# Side-chain chemistry in a minibinder for an Acetobacter transcriptional repressor

The site on this Acetobacter transcriptional repressor posed a problem of mixed chemistry: aromatic and aliphatic side chains lay close to charged ones. A binder had to cover the nonpolar surface while leaving nearby charges paired or exposed to water.

The target sequence, possibly a single domain of the protein, was: MLACSERNCFSSVFKGIPSSMNLTARSIDILEDRCQQAGIKMTDVRRALLFGILESGANSTANDIWKTLKFLTENRRCPSQASVQRTLNLMVDRLILRRDVTPDRLWRYSIMPESQESFSIIFVNIETGQKISCNAPEVKIFLRRFTIEHGLKIQSVTFVVKSRERS

The starting 89-residue minibinder was: NLEKFLEIISEIIQKYKSKATKAVRKIFKKLKKAYDKSGGKITKEVKKLIRKFKRELFELLIKANKNTFRVYAELFSLVLNFEKLFFKQ

The predicted pose of the binder on its target:
């Protein structure tokens, strides 16, 4: 198809602009959605951090990302280094980022590849037969972390439960 | 070059004029006037205005809703890329 598909990607229309820069808007949308699905509340500071992470590129240290944010904000309302570090830790815990150590003994952060795996979590009450779907992101993240660490792929998850005794 | 950069920015602002804020259009008009006054050269004043434009776009981008995000992201990306290519840091 001649013209339309290339025009939907704004980067291909503006020849002087690197493709990575024009993909930033789309990448931010995707990352923000991933963060929200992982249970991260998206504040202005955290959204700004996503831009800092993308602009810094793969294998960036916390200091690299913080310096990038200073550049992007022109030193206006730039998040503190502590706030940046705390948010990076959260994003690693929620599988948005991966953290590696390099020979220079610094933690380096990269965007975790998006998982295409989908699985359901169901609680089945053996007394009533009731089924409750669990969509809690914390539970899904814990299960993925454990299985990734052991080279496992989740097919499905069923918890068998009983009704709590009346309090 | 700066002339082509300004043409691209103008095209985006025109395409999304209902979503581009008065602040964005106002700063762009100042930038274009300074560029024309400089005879097409990247003076210190032009550089200062480009950085101001970048700063304002980033603040708008962070607070943008789904309807305006794309416009501000496109403009911001262009300004940032131009700064990287033509302003040695």
């Amino acid at each position: 198809m001649l013209a339309c598909s290339e025009r939907n990607c704004f980067s291909s229309v503006f020849k002087g602009i690197p493709s990575s820069m024009n993909l930033t808007a789309r990448s931010i949308d995707i990352l923000e959605d991933r963060c929200q699905q992982a249970g991260i509340k998206m504040t202005d500071v955290r959204r700004a951090l996503l831009f800092g992470i993308l602009e810094s590129g793969a294998n960036s240290t916390a200091n690299d990302i913080w310096k990038t944010l200073k550049f992007l904000t022109e030193n206006r309302r730039c998040p503190s280094q502590a706030s940046v570090q705390r948010t990076l830790n959260l994003m690693v815990d929620r599988l948005i980022l991966r953290r590696d150590v390099t020979p220079d003994r610094l933690w380096r952060y990269s965007i975790m590849p998006e998982s295409q795996e989908s699985f359901s979590i169901i609680f089945v009450n053996i007394e009533t037969g009731q089924k409750i779907s669990c969509n809690a992101p914390e539970v899904k993240i814990f299960l993925r972390r454990f299985t990734i660490e052991h080279g496992l792929k989740i097919q499905s998850v069923t918890f068998v439960v009983k009704s709590r005794e009346r309090s | 070059n700066l002339e082509k950069f300004l043409e691209i920015i103008s095209e985006i602002i025109q395409k999304y004029k209902s979503k581009a804020t008065k602040a964005v259009r106002k700063i762009f008009k100042k930038l274009k006037k300074a560029y024309d006054k400089s005879g097409g050269k990247i003076t210190k004043e032009v550089k200062k205005l480009i950085r101001k434009f970048k700063r304002e776009l980033f603040e708008l981008l962070i607070k943008a809703n789904k309807n305006t995000f794309r416009v501000y992201a496109e403009l911001f990306s262009l300004v940032l890329n131009f700064e990287k290519l033509f302003f040695k840091q």

All structures and outcomes here were computed, and none was confirmed by experiment. Each candidate carried one mutation and was compared with the template, the best design up to that point. At the start, the binder met the target mainly through its third and fourth helices.

## 1. K63->F

Binder K63, in helix 3, lay near the like charge of target R77. Phenylalanine in its place was predicted to impair binding, and the complex no longer had a reliable pose. Any relief from repulsion was perhaps outweighed by placing a nonpolar ring in charged surroundings. The starting design remained the template.

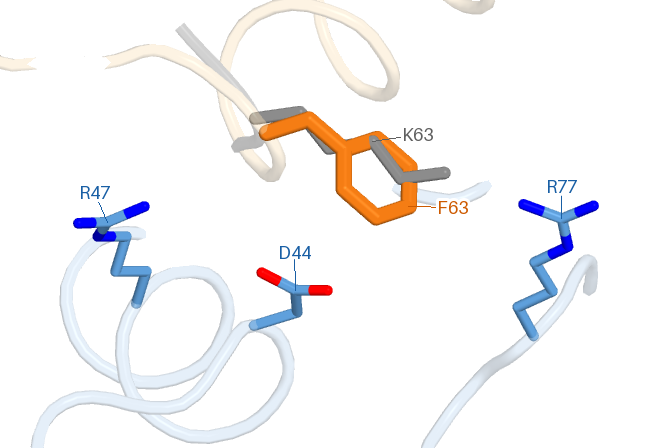
K63->F near target D44, R47 and R77, with the old side chain gray, the new one orange and target residues blue. Only one of the repeated predictions is pictured each time, with dashes for its possible hydrogen bonds; the description keeps to bonds found in a majority of the models.

## 2. E11->R

In helix 1, binder E11 had no consistent contact with the target. Predicted binding was essentially unchanged by the charge reversal. Arginine found no lasting partner either, so charge probably mattered little here, although binder K63 now touched target D44. The mutation was not kept.

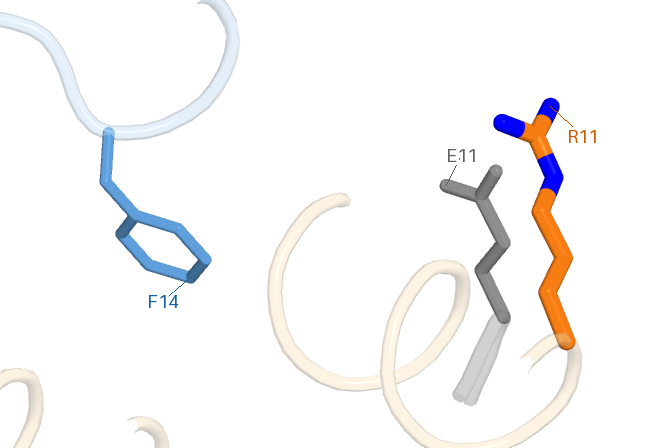
E11->R, shown with target F14.

## 3. I12->V

Binder I12, also in helix 1, only grazed target F10. Shortening it to valine left predicted affinity about level, and the template stood. The faint contact disappeared, suggesting that it had contributed little, while binder K63 and Q89 settled against target D44 and F71, respectively.

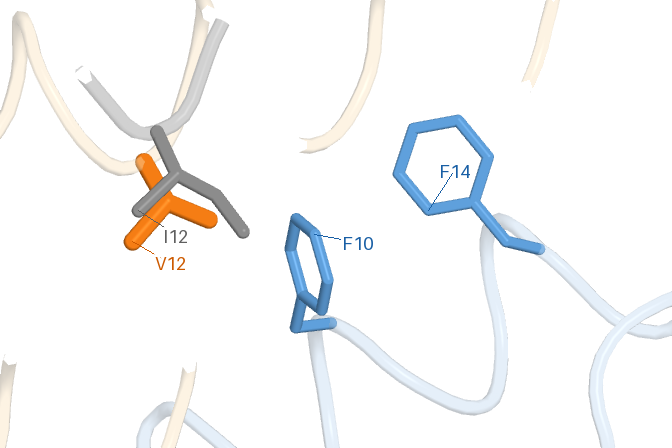
I12->V with target F10 and F14.

## 4. F58->Y

From helix 3, binder F58 rested against target A48, F51, L72 and T73. With tyrosine, the modelled interface deteriorated, and the binder could not be placed with confidence. The added hydroxyl may have lacked room or a hydrogen-bonding partner in this largely nonpolar pocket. Phenylalanine was retained.

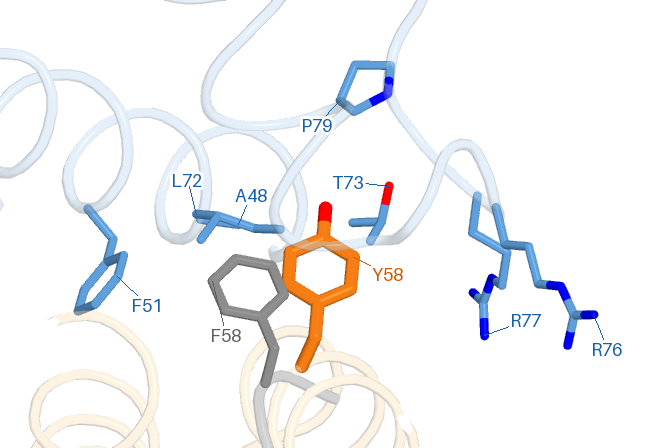
F58->Y among target A48, F51, L72 and T73.

## 5. F69->R

Binder F69, in helix 4, lay against target A25, I28, D29 and F51. Arginine increased predicted affinity by a large margin, and this candidate became the template.

R69 gave up the F51 contact but still packed against A25 and I28, and it formed salt bridges with target D29 and E32. Binder L61 also reached target I28, and binder K66 reached D29. Arginine probably suited this boundary because its hydrocarbon stem could cover nonpolar surface while its tip paired with the acids, outweighing the nearby positive charge of target R47.

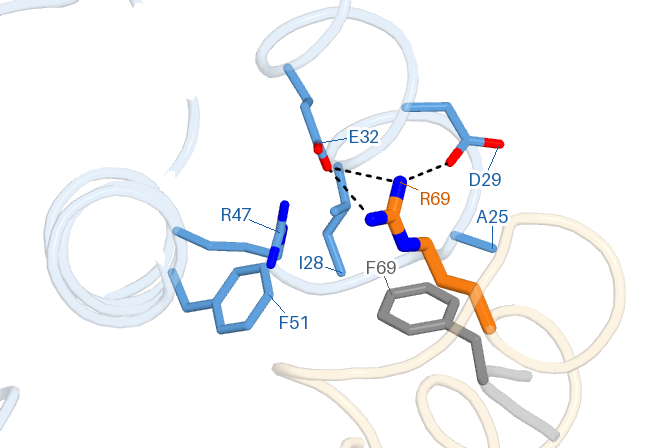
F69->R with target A25, I28, D29, E32, R47 and F51.

## 6. S77->L

Binder S77, in helix 4, brushed target S20 and L23. Leucine made no clear difference to predicted binding and was not adopted. It packed against target L23 and T24, but the pose shifted. Binder L61 lost target I28, R69 lost target A25, and E59 lost a salt bridge to target R77, so gains and losses may have cancelled.

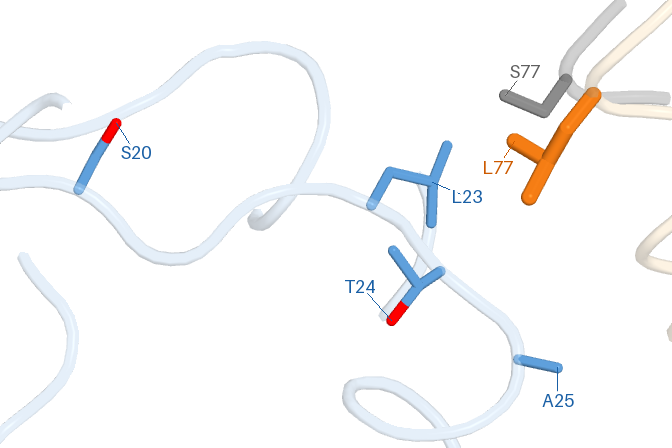
S77->L beside target S20, L23, T24 and A25.

## 7. E83->A

Binder E83, in helix 4, leaned on target F71 close to the like charge of target E74. The modelled interface improved with alanine, which was carried into the template.

A83 scarcely reached F71, but binder K54 now packed against that ring and binder L80 against target E55, although the bridge from binder E59 to target R77 was lost. Removing a carboxylate from beside an aromatic ring and another acid plausibly relieved both repulsion and the cost of shedding water.

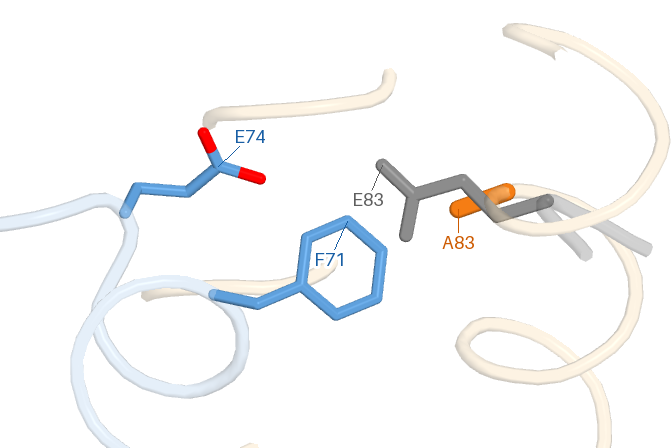
E83->A with target F71 and E74.

## 8. R51->K

Binder R51, in helix 3, contacted target E74. After the exchange for lysine, predicted binding was much the same. Lysine preserved both the contact and the charge, suggesting that either long basic residue would serve. The template kept arginine.

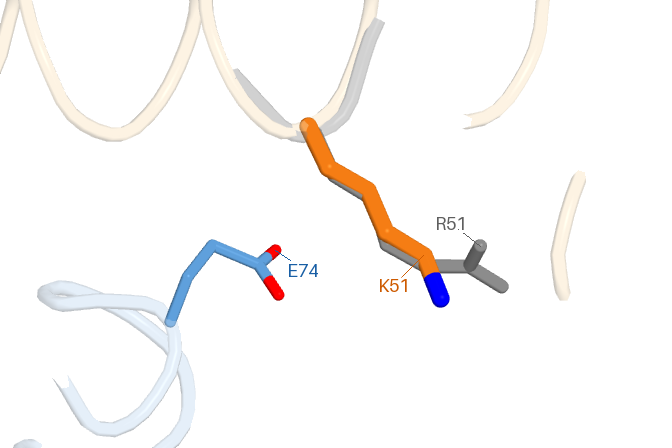
R51->K beside target E74, with the old binder laid onto the new pose.

## 9. L61->M

Binder L61, in helix 3, spanned target I28 and F51. Predicted affinity decreased with methionine, and leucine stayed. M61 held only F51. Despite some new packing elsewhere, binder R69 also lost I28, F76 lost target L23, and K63 lost a salt bridge to target D44. Branched leucine probably fitted this space better than the more flexible chain.

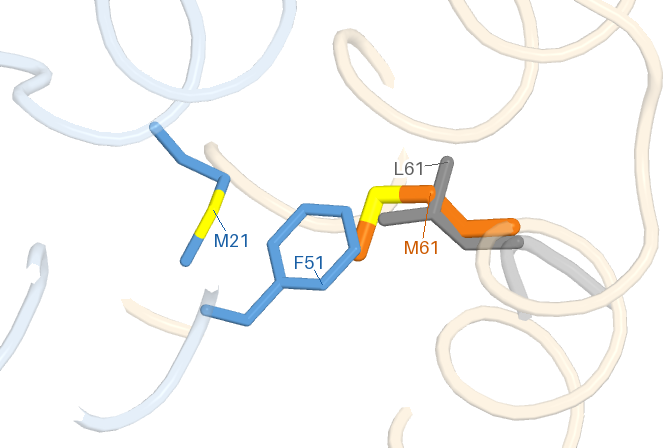
M61, from L61->M, superimposed on the old residue near target M21 and F51.

## 10. N81->M

In helix 4, binder N81 touched target S20 and hydrogen-bonded to its backbone. Methionine left predicted binding effectively unchanged and was set aside. It made no persistent contact, which suggested that the hydrogen bond had been dispensable, perhaps because water could replace it.

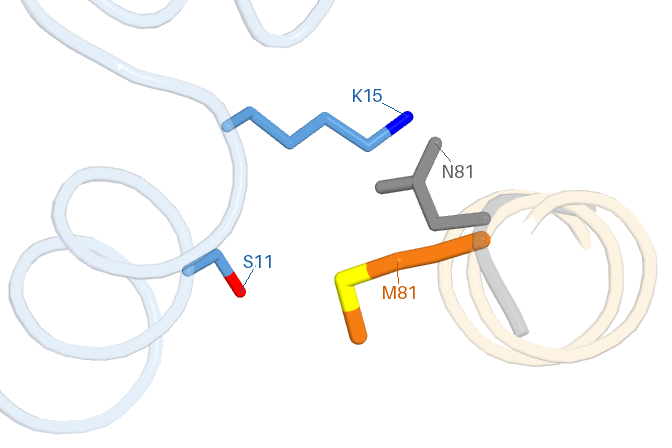
N81->M in an overlay, with target S11 and K15.

## 11. K54->R

Binder K54, in helix 3, packed against target F71 and E74, hydrogen-bonding to the backbone of the former and forming a salt bridge with the latter. Arginine was predicted to impair binding, so lysine remained. R54 made all the same interactions, and the contacts therefore did not explain the result.

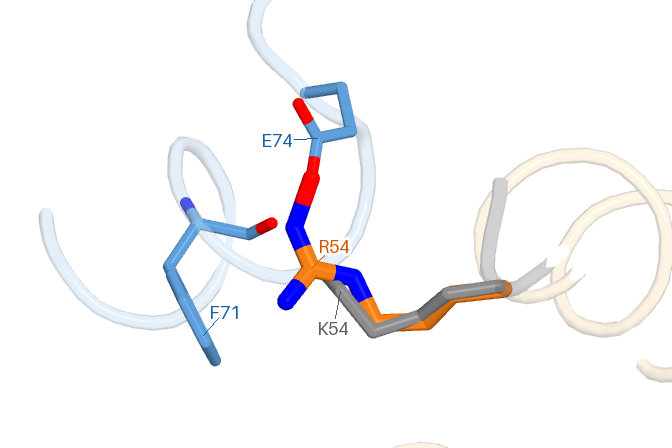
The overlaid side chains of K54->R with target F71 and E74.

## 12. L80->F

Binder L80, in helix 4, sat against target E55, F71 and L72. Predicted binding was reduced by phenylalanine, and the template was unaltered. The ring reached the same three residues, but the pose moved and binder L61 parted from target I28. The extra bulk may have been accommodated only by displacing the binder.

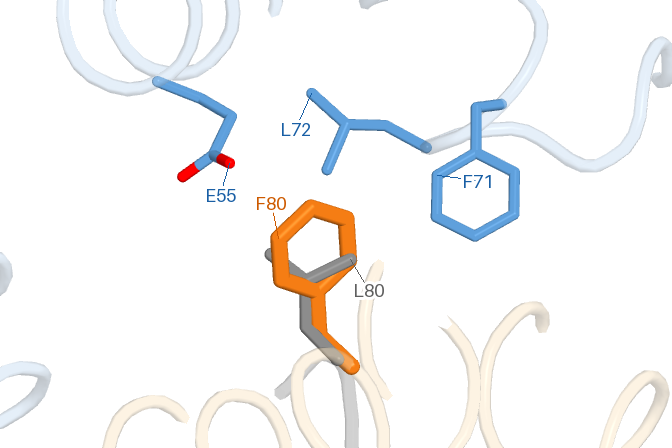
L80->F in an overlay, with target E55, F71 and L72.

## 13. K66->N

From the loop between helices 3 and 4, binder K66 formed a salt bridge with target D33. Asparagine neither clearly increased nor decreased predicted affinity, and it was not kept. N66 had no stable partner, while binder E59 paired with target R77 and binder F82 met target F14. Either these compensated or the original bridge had been worth little.

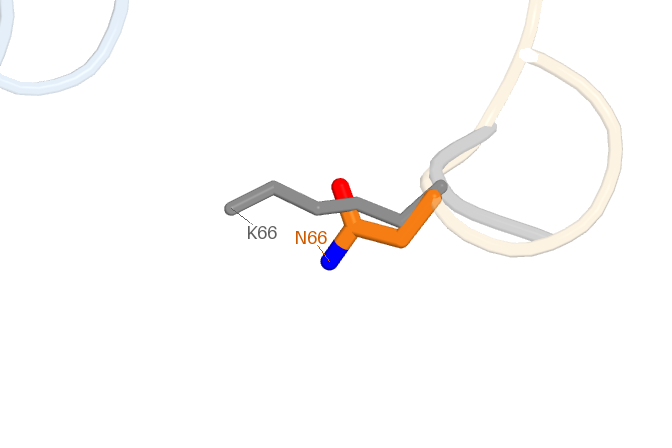
K66->N in an overlay, with no target residue close enough to be drawn.

## 14. S77->N

Binder S77 still made only glancing contact with target S20 and L23. With asparagine, predicted binding was about the same, and serine stayed. N77 packed against L23 and hydrogen-bonded to its backbone, but this bond may merely have replaced one to water.

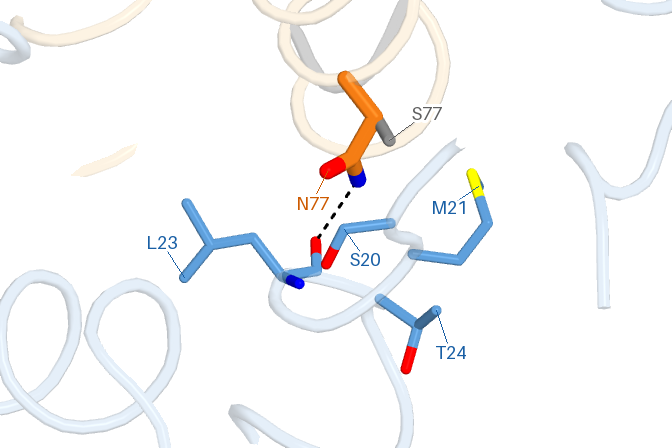
S77->N, overlaid near target S20, M21, L23 and T24.

## 15. A73->K

Binder A73, in helix 4, packed against target A25. The modelled interface deteriorated when it became lysine, and the mutation was discarded.

K73 touched target A25 and I28, hydrogen-bonded to the A25 backbone and formed a salt bridge with target D29. However, binder L61 and I62 lost target I28 and F51, respectively, and binder K63 traded its salt bridge with target D44 for simple contact. The long side chain probably disturbed existing packing to reach an acid already engaged by binder R69.

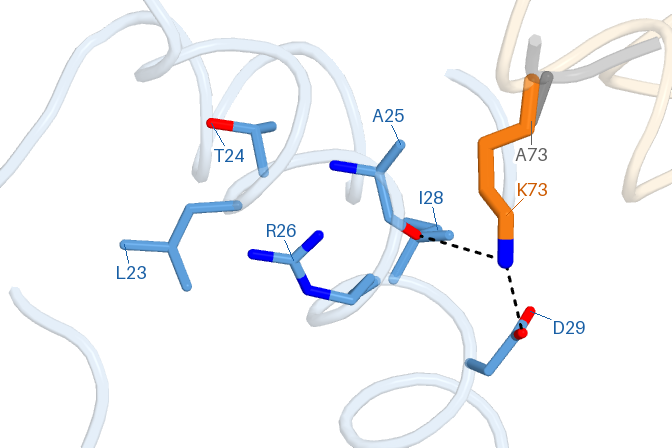
A73->K with target T24, A25, I28 and D29.

## 16. F76->L

Binder F76, in helix 4, lay on target L23 and L72. Leucine was predicted to improve binding and entered the template.

L76 itself only skimmed L23, and binder K84 lost contact with target F71. Elsewhere, the backbone of binder A64 gained a hydrogen bond to target R47, while binder A73 and F82 packed against target T24 and F14, respectively. The benefit appeared indirect, with the smaller residue perhaps letting the surrounding surfaces settle together.

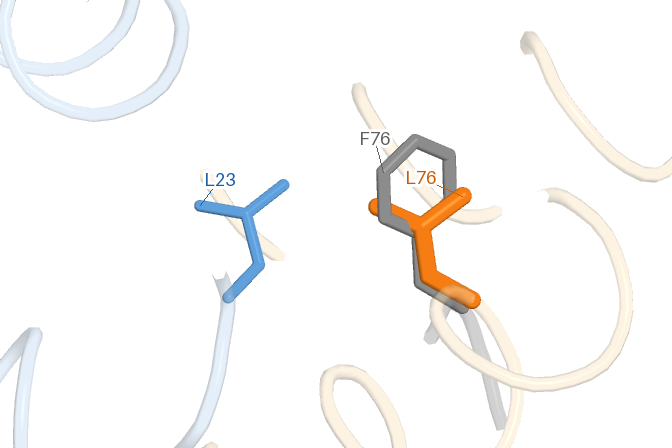
L76, from F76->L, superimposed on the old residue beside target L23.

## 17. S77->L

In the template containing L76, binder S77 lightly touched target M21. Leucine, neutral earlier, now decreased predicted affinity and was rejected. It too only grazed M21, while the pose shifted, binder A64 lost its hydrogen bond to target R47, and binder F82 and L85 left target F14. Leucine had moved the binder in both backgrounds, but here apparently gained no packing in return.

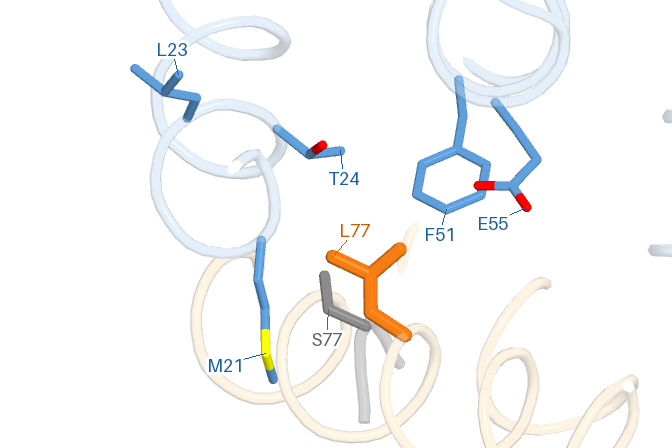
S77->L with target M21, L23, T24, F51 and E55.

## 18. Q89->R

Binder Q89, at the C-terminus, rested on target F71. Predicted binding was largely unaffected by arginine, and the template kept glutamine. R89 retained that contact and added a hydrogen bond to target T68, possibly offset by the separation of binder F82 and L85 from target F14.

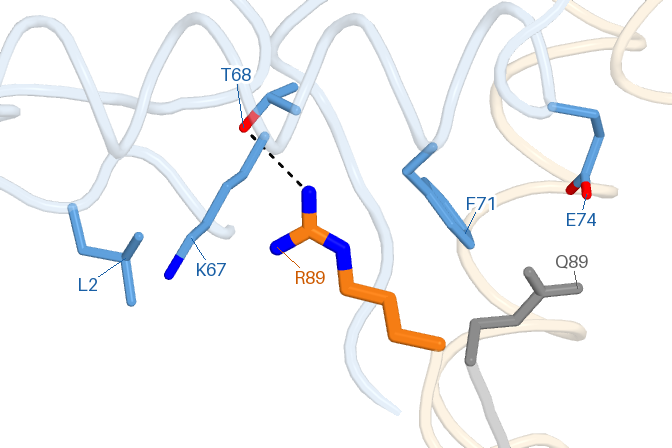
Q89->R with target K67, T68, F71 and E74.

## The resulting design and the demands of the site

The best design combined F69->R, E83->A and F76->L. Its interface was modelled with confidence, and its predicted binding was greatly improved over the start.

Its sequence was: NLEKFLEIISEIIQKYKSKATKAVRKIFKKLKKAYDKSGGKITKEVKKLIRKFKRELFELLIKANKNTRRVYAELLSLVLNFAKLFFKQ

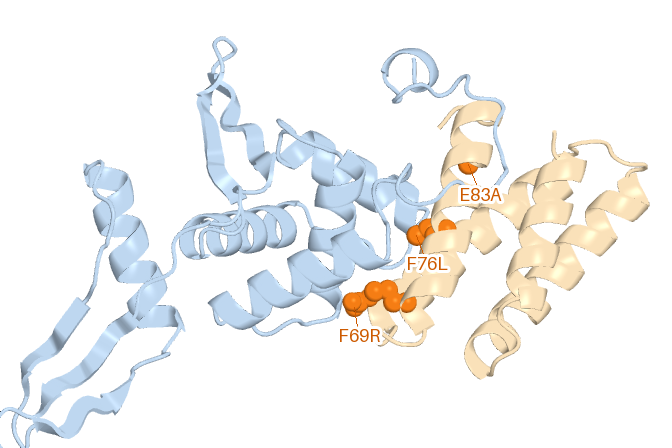
The whole final complex, with the target pale blue, the binder pale orange and side chains that differ from the start as orange spheres.

The predictions favored a nonpolar center in which binder F58, L61, I62 and L80 covered target I28, A48, F51, F71 and L72. Phenylalanine was preferred to tyrosine at 58, and leucine to the alternatives tried at 61 and 80; position 62 was not varied.

Around that center, they favored arginine at binder position 69, facing target D29 and E32, and lysine at 54, engaging target F71 and E74. Alanine was preferred to an acid at binder position 83, and leucine to an aromatic ring at 76. Binder positions 11, 12, 51, 66, 81 and 89 tolerated the single alternative tried at each.

The predictions argued against an aromatic residue at binder position 63 and against added bulk at 73 and 80, or at 77 once L76 was present. On this target, a new polar contact was worth having in the models chiefly when the neighboring packing survived it.